# Mutations in a minibinder against regulator of G-protein signaling 1

The surface covered by the binder was almost entirely helical, with aromatic and aliphatic side chains interspersed among charged ones. It belonged to regulator of G-protein signaling 1 from Suricata suricatta, and the sequence used may represent one domain of that protein.

Target sequence: DRSKAQFYRSLSSCVTVDRCVWLQIIGQDVFGSFLKSEFSEENIEFWLACEDYKKTESDLLHCKAEKIYKAFVHSDAAKQINIDFRTRESTAKKIKAPTPTCFDEAQKVIYTLMEKDSYPRFLKSSVYLNLLNELQANSLK

Starting minibinder, 63 residues: QKTKKEKEQLEAKLALLAVAFMFIVQKFKSNGGSMSDEELKELVKRLKKTIKEIDEVMEKLEQ

Predicted starting complex, target first:
Amino acid sequence: DRSKAQFYRSLSSCVTVDRCVWLQIIGQDVFGSFLKSEFSEENIEFWLACEDYKKTESDLLHCKAEKIYKAFVHSDAAKQINIDFRTRESTAKKIKAPTPTCFDEAQKVIYTLMEKDSYPRFLKSSVYLNLLNELQANSLK
Amino acid sequence: QKTKKEKEQLEAKLALLAVAFMFIVQKFKSNGGSMSDEELKELVKRLKKTIKEIDEVMEKLEQ
């Protein structure tokens, strides 16, 4: 928690709250567009829905949990995320009596997938490589 | 004054840096409670470096 306090102090000393939100929105949009090109945009959509869920009033938790579960987690979900069976079952049990943390395990799995699988591919993608080539060409002028 | 191409390149670099920034903040939000002190210190180092690069790009865009 000293390191956690240091993280927040470093963040707040370097960017305003508005700038931090703005940068995250830009990053989410850019990375989401990449995921869409790989037909996996549901991963970041799920992650963001979980962040919104944590801020939800207690009397709305059950309704919102059911919507997230049906859209992203259920075996027949139209936007089914790629999580293991154990995580899927654990989440299914938790949403029967939803708390603010009922999606935390699934959310962590999806974040790890994006960080370890999708993000390296983003860095190797033609979008990223084209940007690097343009930057190199401009610097030679 | 910047050409249209130069502005687009800076905006593209900002977009790449914003993705890196997003992952740093999301990693902290998702894993911060379970990260070792050493992992958190490395994340803070990445944060500071990324913010510095963003500031440099933003400064050039404002010129």
């Amino acid at each position: 928690d000293r390191s956690k306090a240091q993280f927040y102090r470093s963040l707040s000393s370097c960017v305003t709250v508005d700038r931090c939100v703005w940068l995250q929105i830009i990053g989410q949009d850019v990375f989401g567009s990449f995921l869409k090109s790989e037909f996996s945009e549901e991963n970041i959509e799920f992650w963001l829905a979980c962040e919104d869920y944590k801020k939800t009033e207690s009397d709305l938790l059950h309704c919102k949990a059911e919507k997230i579960y049906k859209a992203f987690v259920h075996s027949d979900a139209a936007k089914q995320i790629n999580i293991d069976f154990r995580t899927r079952e654990s989440t299914a049990k938790k949403i029967k009596a939803p708390t603010p943390t009922c999606f935390d395990e699934a959310q962590k799995v999806i974040y790890t997938l994006m960080e370890k699988d999708s993000y390296p591919r983003f860095l190797k993608s033609s979008v990223y490589l084209n940007l690097l080539n343009e930057l190199q060409a401009n610097s030679l002028k | 004054q910047k050409t249209k191409k130069e502005k687009e390149q800076l905006e593209a670099k900002l977009a790449l840096l914003a993705v890196a920034f997003m992952f740093i903040v999301q990693k902290f939000k998702s894993n911060g409670g379970s990260m070792s002190d050493e992992e958190l210190k490395e994340l803070v180092k990445r944060l500071k470096k990324t913010i510095k690069e963003i500031d440099e790009v933003m400064e050039k865009l404002e010129q």

The binder's first helix lay against target residues including Phe31, Trp47, Tyr111, Tyr119 and Phe122, while its second helix covered the target's N-terminal region, from Ser3 to Leu23. All structures and outcomes were computed, and none was checked by experiment. Each step mutated the working design, meaning the best binder up to that point, and was compared with it.

## 1. Position 51

Valine in place of Ile51 gave a better predicted binder and was kept. On the second helix, isoleucine had touched the target's Cys14 and Val15, whereas valine, one carbon smaller, met only Cys14. The smaller branched side chain may have fitted more easily, although the contacts alone did not explain the gain.

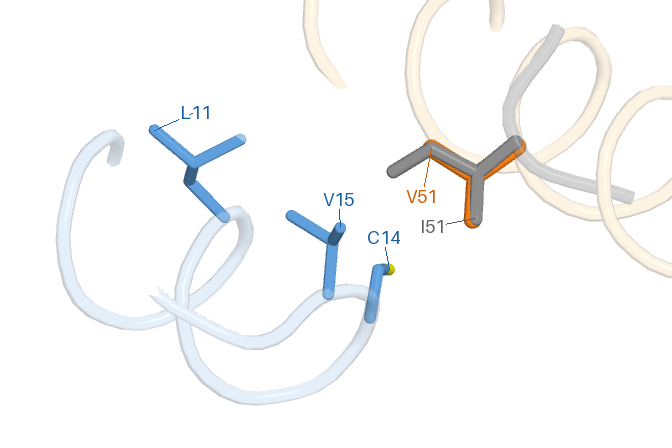
Valine (orange) in place of the binder's Ile51 (gray), with target residues Leu11, Cys14 and Val15 in blue. Each close-up shows one of several predicted models, with close polar atoms joined by dashes; some don't hold up in repeat predictions, and the text doesn't count them.

## 2. Position 32

Histidine in place of Gly32 left predicted affinity about the same and was not adopted. This first-helix position grazed the target's Ser3, and the added ring brought only a similarly faint contact with Lys4. A new hydrogen bond from binder Ser34 to target Lys108 gave no evident advantage.

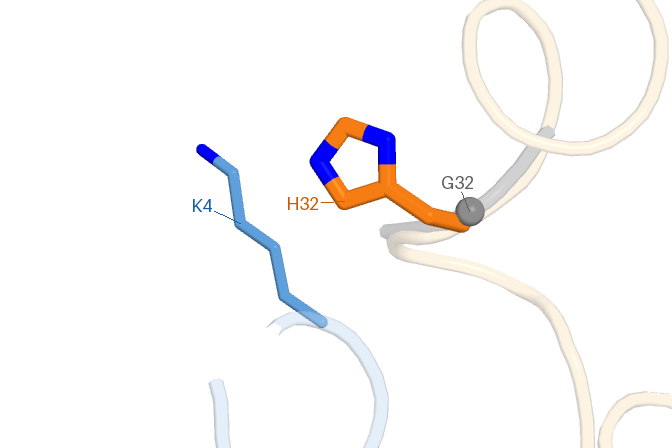
Histidine in place of Gly32, with the target's Lys4.

## 3. Positions 23 and 28

With leucine in place of Phe23 and valine in place of Phe28, the design ranked far worse, and both were discarded. Phe23 had contacted the target's Phe31, Tyr111, Met114, Glu115 and Tyr119, of which leucine reached only Tyr119. Further along the first helix, valine retained target Lys4 and Phe7 but lost Ser3 and Tyr8. Reduced packing was a plausible cause, though this step could not separate the mutations.

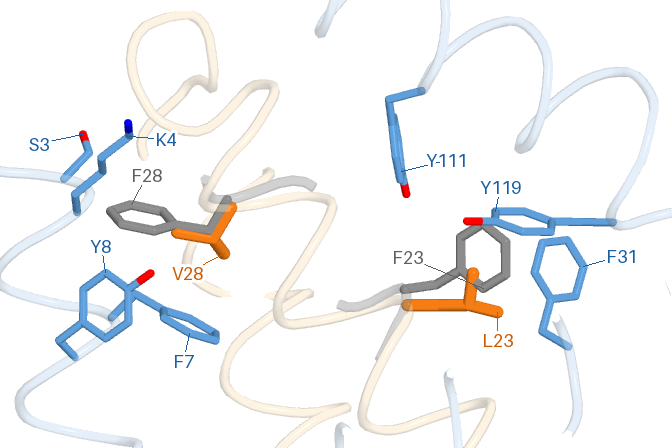
Leucine in place of Phe23 and valine in place of Phe28, with target residues including Phe7, Tyr8, Phe31 and Tyr119.

## 4. Position 22

Tryptophan in place of Met22 was predicted to be harmless but no improvement, so methionine stayed. Both first-helix side chains lay against the target's Gly27, Gln28 and Ile44. The indole added Gln24, Trp47 and Met114 while giving up Phe31, which suggested that the site could accommodate extra bulk without rewarding it.

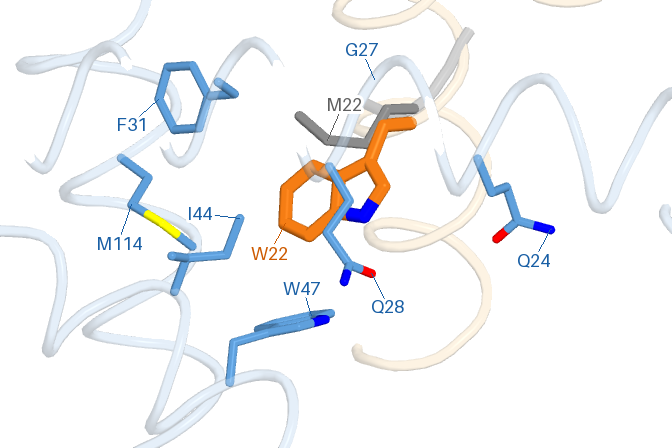
Tryptophan in place of Met22, with target residues including Gln24, Phe31, Ile44, Trp47 and Met114.

## 5. Positions 14 and 47

Tryptophan in place of Leu14, together with tyrosine in place of Leu47, lowered predicted affinity sharply, and neither was kept. On the first helix, position 14 switched from the target's Trp22 to Ile26. On the second, tyrosine left target Phe7, reached Ser10 and Cys14, and hydrogen-bonded to the Leu11 backbone. Binder Phe21, Ile24 and Phe28 also lost contacts, so one or both larger rings may have displaced the binder from the target's N-terminal region.

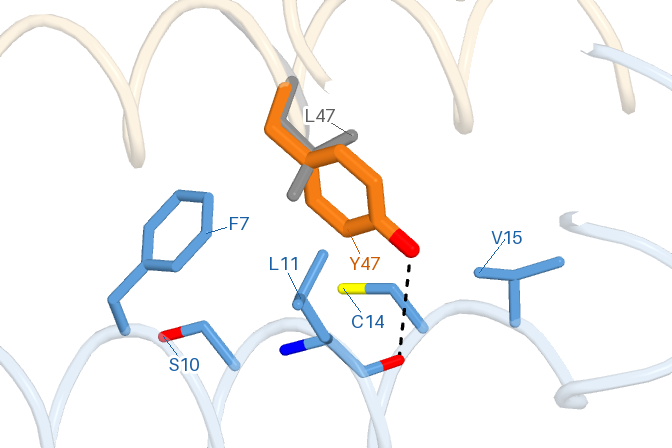
Tyrosine in place of Leu47, with the target's Phe7, Ser10, Leu11, Cys14 and Val15.

## 6. Positions 16 and 26

A design with valine in place of Leu16 and leucine in place of Gln26 was predicted to bind more tightly, and both first-helix mutations were carried forward. Valine held the target's Phe122 and Tyr128 but released Leu131. Leucine, like glutamine, rested against target Trp47 and Tyr111. A nonpolar side chain may have suited those rings better than an amide, but neither mutation was tested alone.

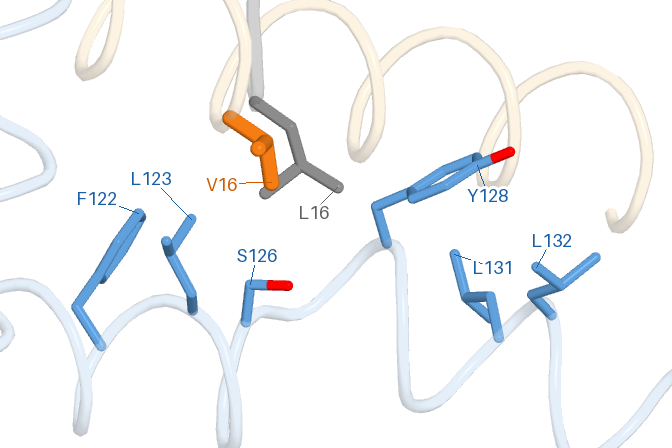
Valine in place of Leu16, with target residues including Phe122, Tyr128 and Leu131.

## 7. Position 19

Tryptophan in place of Val19 produced a far poorer predicted binder and was rejected. Valine, midway along the first helix, had nestled among the target's Gly27, Val30, Phe31, Tyr119 and Phe122. The mutant could not be placed reliably, leaving its contacts unknown. The pocket was probably too small for an indole.

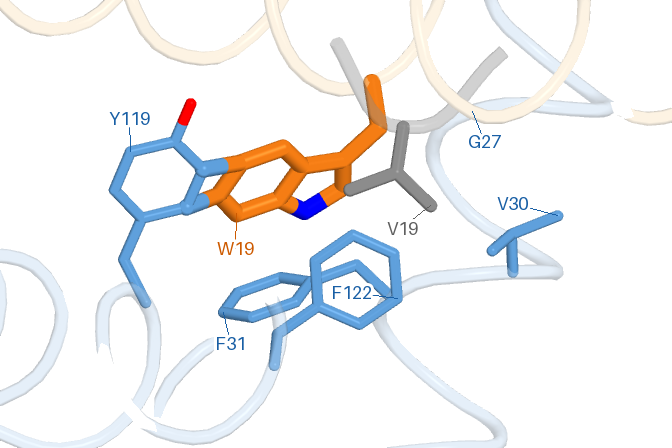
Tryptophan in place of Val19, with the target's Gly27, Val30, Phe31, Tyr119 and Phe122.

## 8. Position 28

Valine in place of Phe28, this time alone, ranked about level with the working design, which kept phenylalanine. Both side chains touched the target's Lys4, Phe7 and Tyr8, so a ring appeared unnecessary here. This pointed to leucine at position 23 as the likelier source of the loss in step 3, although the working design had since changed.

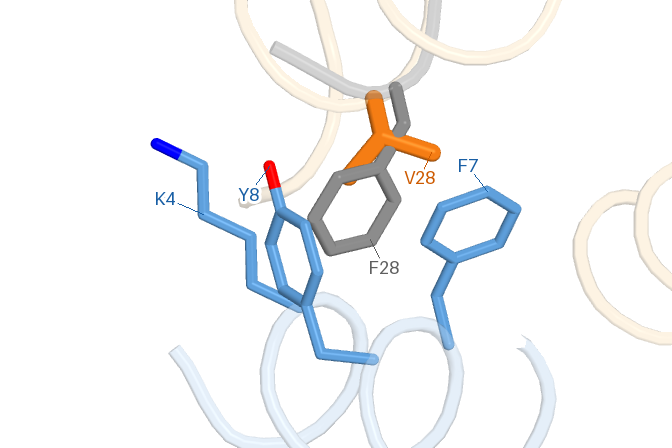
Valine in place of Phe28, with the target's Lys4, Phe7 and Tyr8.

## 9. Position 30

Tyrosine in place of Ser30 was predicted to be helpful and entered the working design. Late in the first helix, serine had hydrogen-bonded to the target's Trp47 and touched Tyr111. Tyrosine preserved both interactions and added packing against Trp47 and Lys108. The benefit probably came from covering more surface while still offering a hydroxyl group.

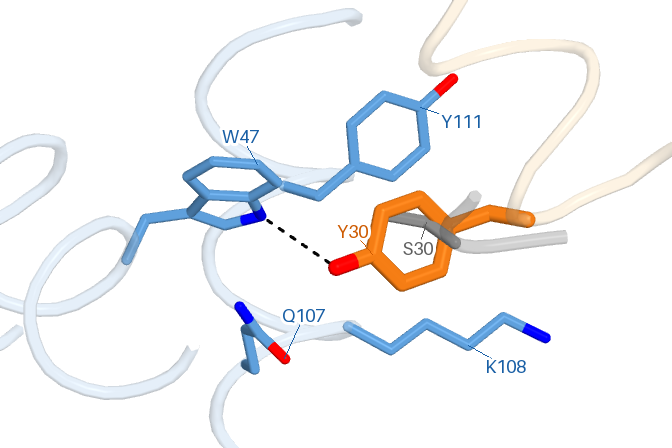
Tyrosine in place of Ser30, with the target's Trp47, Gln107, Lys108 and Tyr111.

## 10. Positions 29 and 43

Arginine in place of Lys29 and threonine in place of Leu43 together made little difference to predicted affinity and were set aside. Arginine reproduced lysine's salt bridge with target Glu51 and its proximity to the similarly charged Lys54. On the second helix, threonine lost leucine's contact with target Phe7, and elsewhere the salt bridge from binder Lys27 to target Glu115 disappeared. These losses were apparently minor or offset.

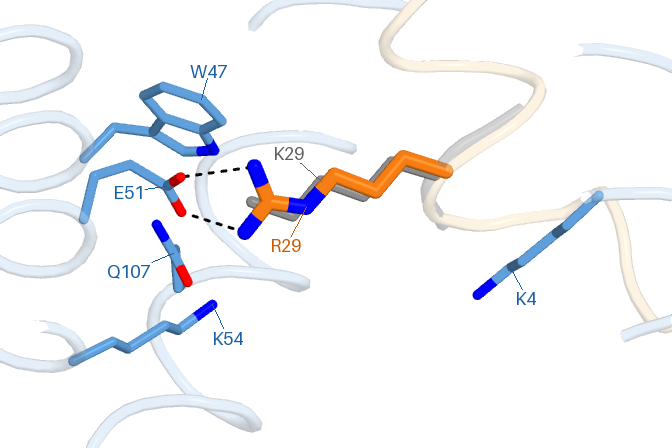
Arginine in place of Lys29, with target residues including Trp47, Glu51 and Lys54.

## 11. Position 9

With glutamate in place of Gln9, the ranking was essentially unchanged, and glutamine remained. Early in the first helix, glutamine had only brushed the target's Glu134, and glutamate was just as loosely associated with Leu131 and Leu135. The position seemed too peripheral for the added charge to matter.

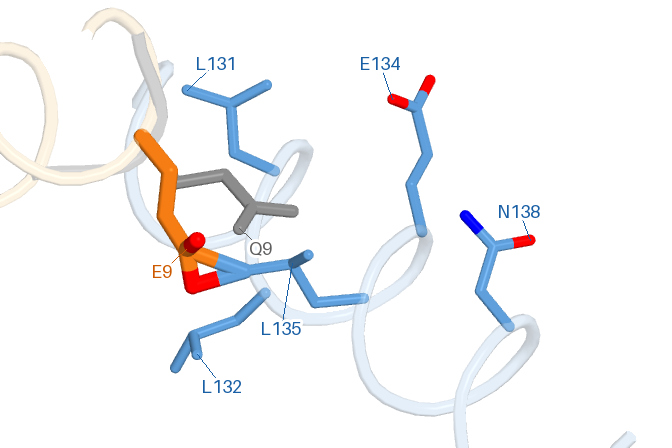
Glutamate in place of Gln9, with target residues including Leu131, Glu134 and Leu135.

## 12. Position 23

Methionine in place of Phe23 yielded a comparable predicted binder and was not taken forward. It maintained contact with the target's Glu115 and Tyr119 but not Phe31 or Met114. Its long, flexible side chain may have followed this surface better than the branched leucine of step 3, which had also lost Glu115.

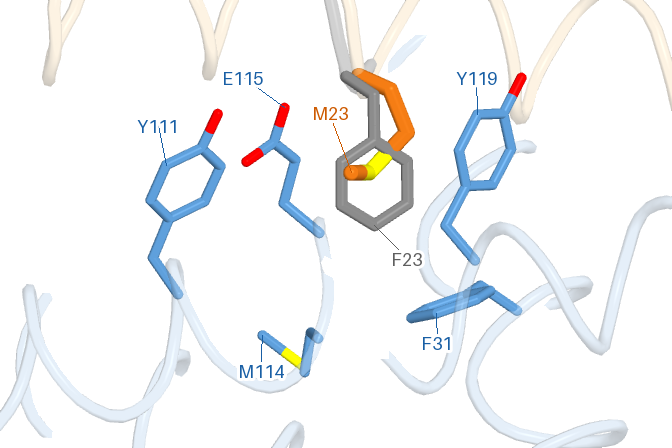
Methionine in place of Phe23, with the target's Phe31, Tyr111, Met114, Glu115 and Tyr119.

## 13. Positions 28 and 30

Carrying leucine in place of Phe28 and lysine in place of Tyr30, the design was predicted to bind much more weakly and was dropped. Leucine touched only the target's Phe7, losing Lys4 and Tyr8. Lysine hydrogen-bonded to target Gln107 but surrendered tyrosine's contacts with Trp47, Lys108 and Tyr111, and put a positive charge near Lys54. Since position 28 had tolerated valine, lost packing and repulsion at position 30 seemed the likelier causes, though leucine could have contributed.

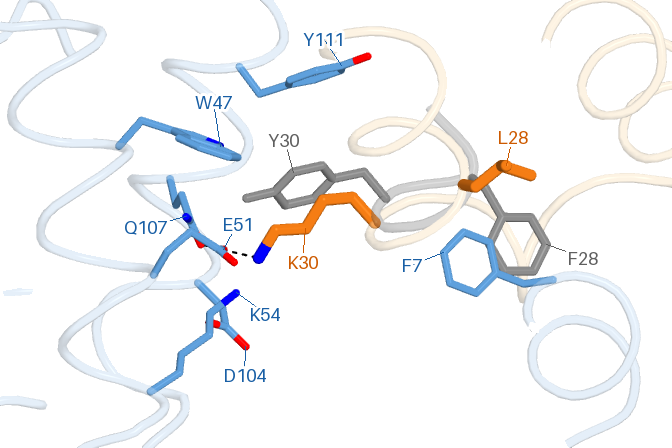
Leucine in place of Phe28 and lysine in place of Tyr30, with target residues including Phe7, Trp47, Lys54 and Gln107.

## 14. Position 48

Glutamate in place of Lys48 was predicted to be neutral, and lysine was retained. Both side chains extended from the second helix to the target's Cys14, and glutamate added a hydrogen bond to Ser10. Such a bond may gain little where water competes for the same groups.

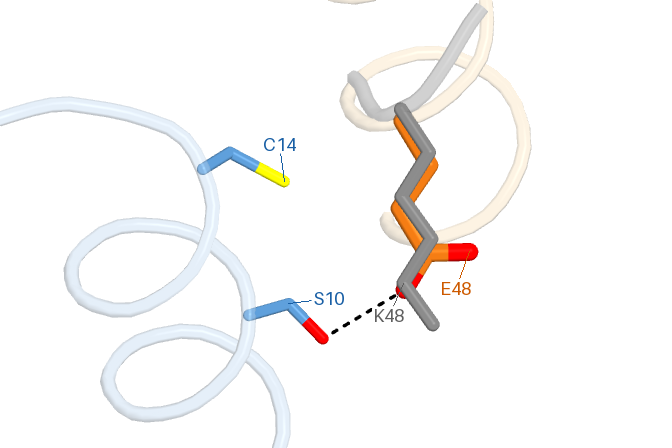
Glutamate in place of Lys48, with the target's Ser10 and Cys14.

## 15. Position 23

Tyrosine in place of Phe23 resulted in lower predicted affinity, so phenylalanine stayed. Despite differing only by a hydroxyl, tyrosine lost the target's Phe31, Met114 and Glu115 and kept just Tyr119, as leucine had. Binder Val16 also left target Phe122. The hydroxyl may have been hard to accommodate in this largely nonpolar site, shifting the ring away.

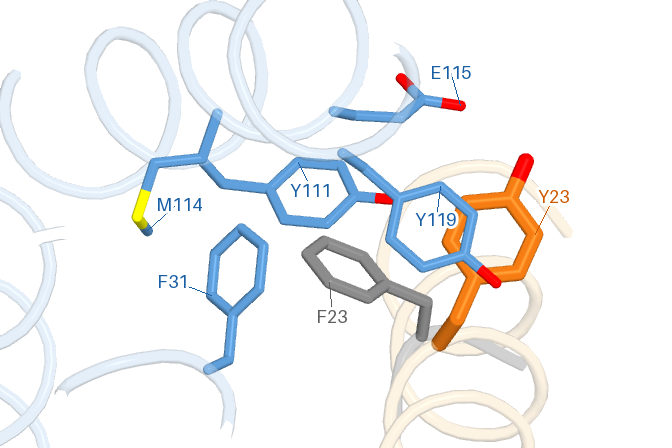
Tyrosine in place of Phe23, with the target's Phe31, Tyr111, Met114, Glu115 and Tyr119.

## 16. Position 18

Serine in place of Ala18 ranked about the same and was not adopted. Either small side chain on the first helix rested against the target's Ile26, and the hydroxyl added no new contact.

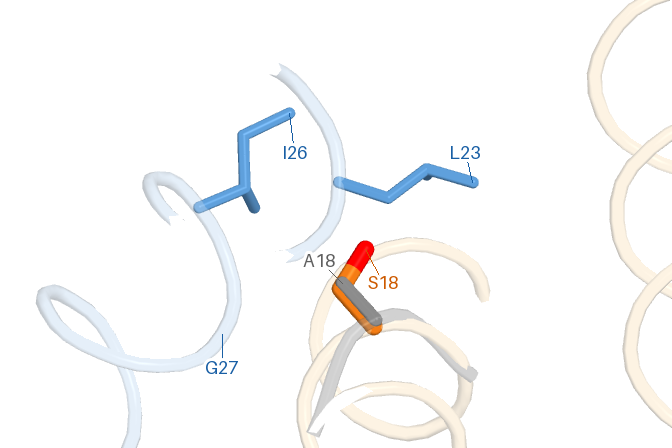
Serine in place of Ala18, with the target's Leu23, Ile26 and Gly27.

## The resulting design and the target's preferences

The best design was the one formed in step 9, and it ranked far better than the start, with a confidently predicted interface. It carried valine in place of Leu16, leucine in place of Gln26, tyrosine in place of Ser30 and valine in place of Ile51.

Final sequence: QKTKKEKEQLEAKLAVLAVAFMFIVLKFKYNGGSMSDEELKELVKRLKKTVKEIDEVMEKLEQ

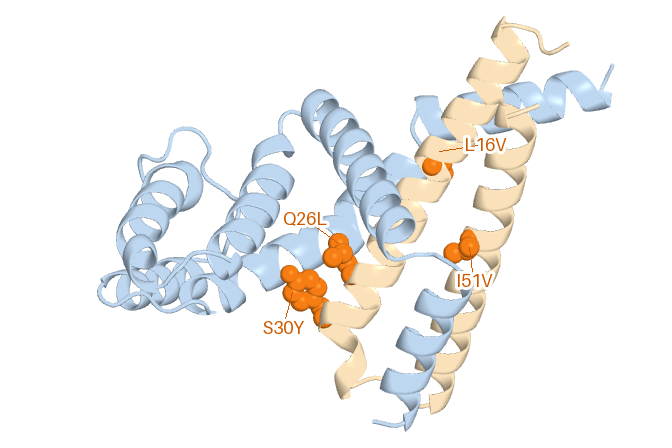
The whole final complex, with the target in pale blue, the binder in pale orange and the side chains that differ from the start as orange spheres.

The predictions favored a nonpolar face on the binder's first helix. This included compact valine at position 19 in the pocket around target Phe31 and Phe122, phenylalanine or methionine at 23 against target Glu115 and Tyr119, and tyrosine at 30 to pack and hydrogen-bond with target Trp47. Valine at 16 and leucine at 26 were favored as a pair, and on the second helix valine was preferred to isoleucine at 51. Binder positions 9, 18, 22, 28, 32 and 48 tolerated the single mutations tried, without benefit.

The predictions argued against tryptophan at 19 and tyrosine at 23. On the less direct evidence of paired mutations, they also disfavored leucine at 23, lysine at 30 near target Lys54, and large aromatic rings at 14 and 47 together.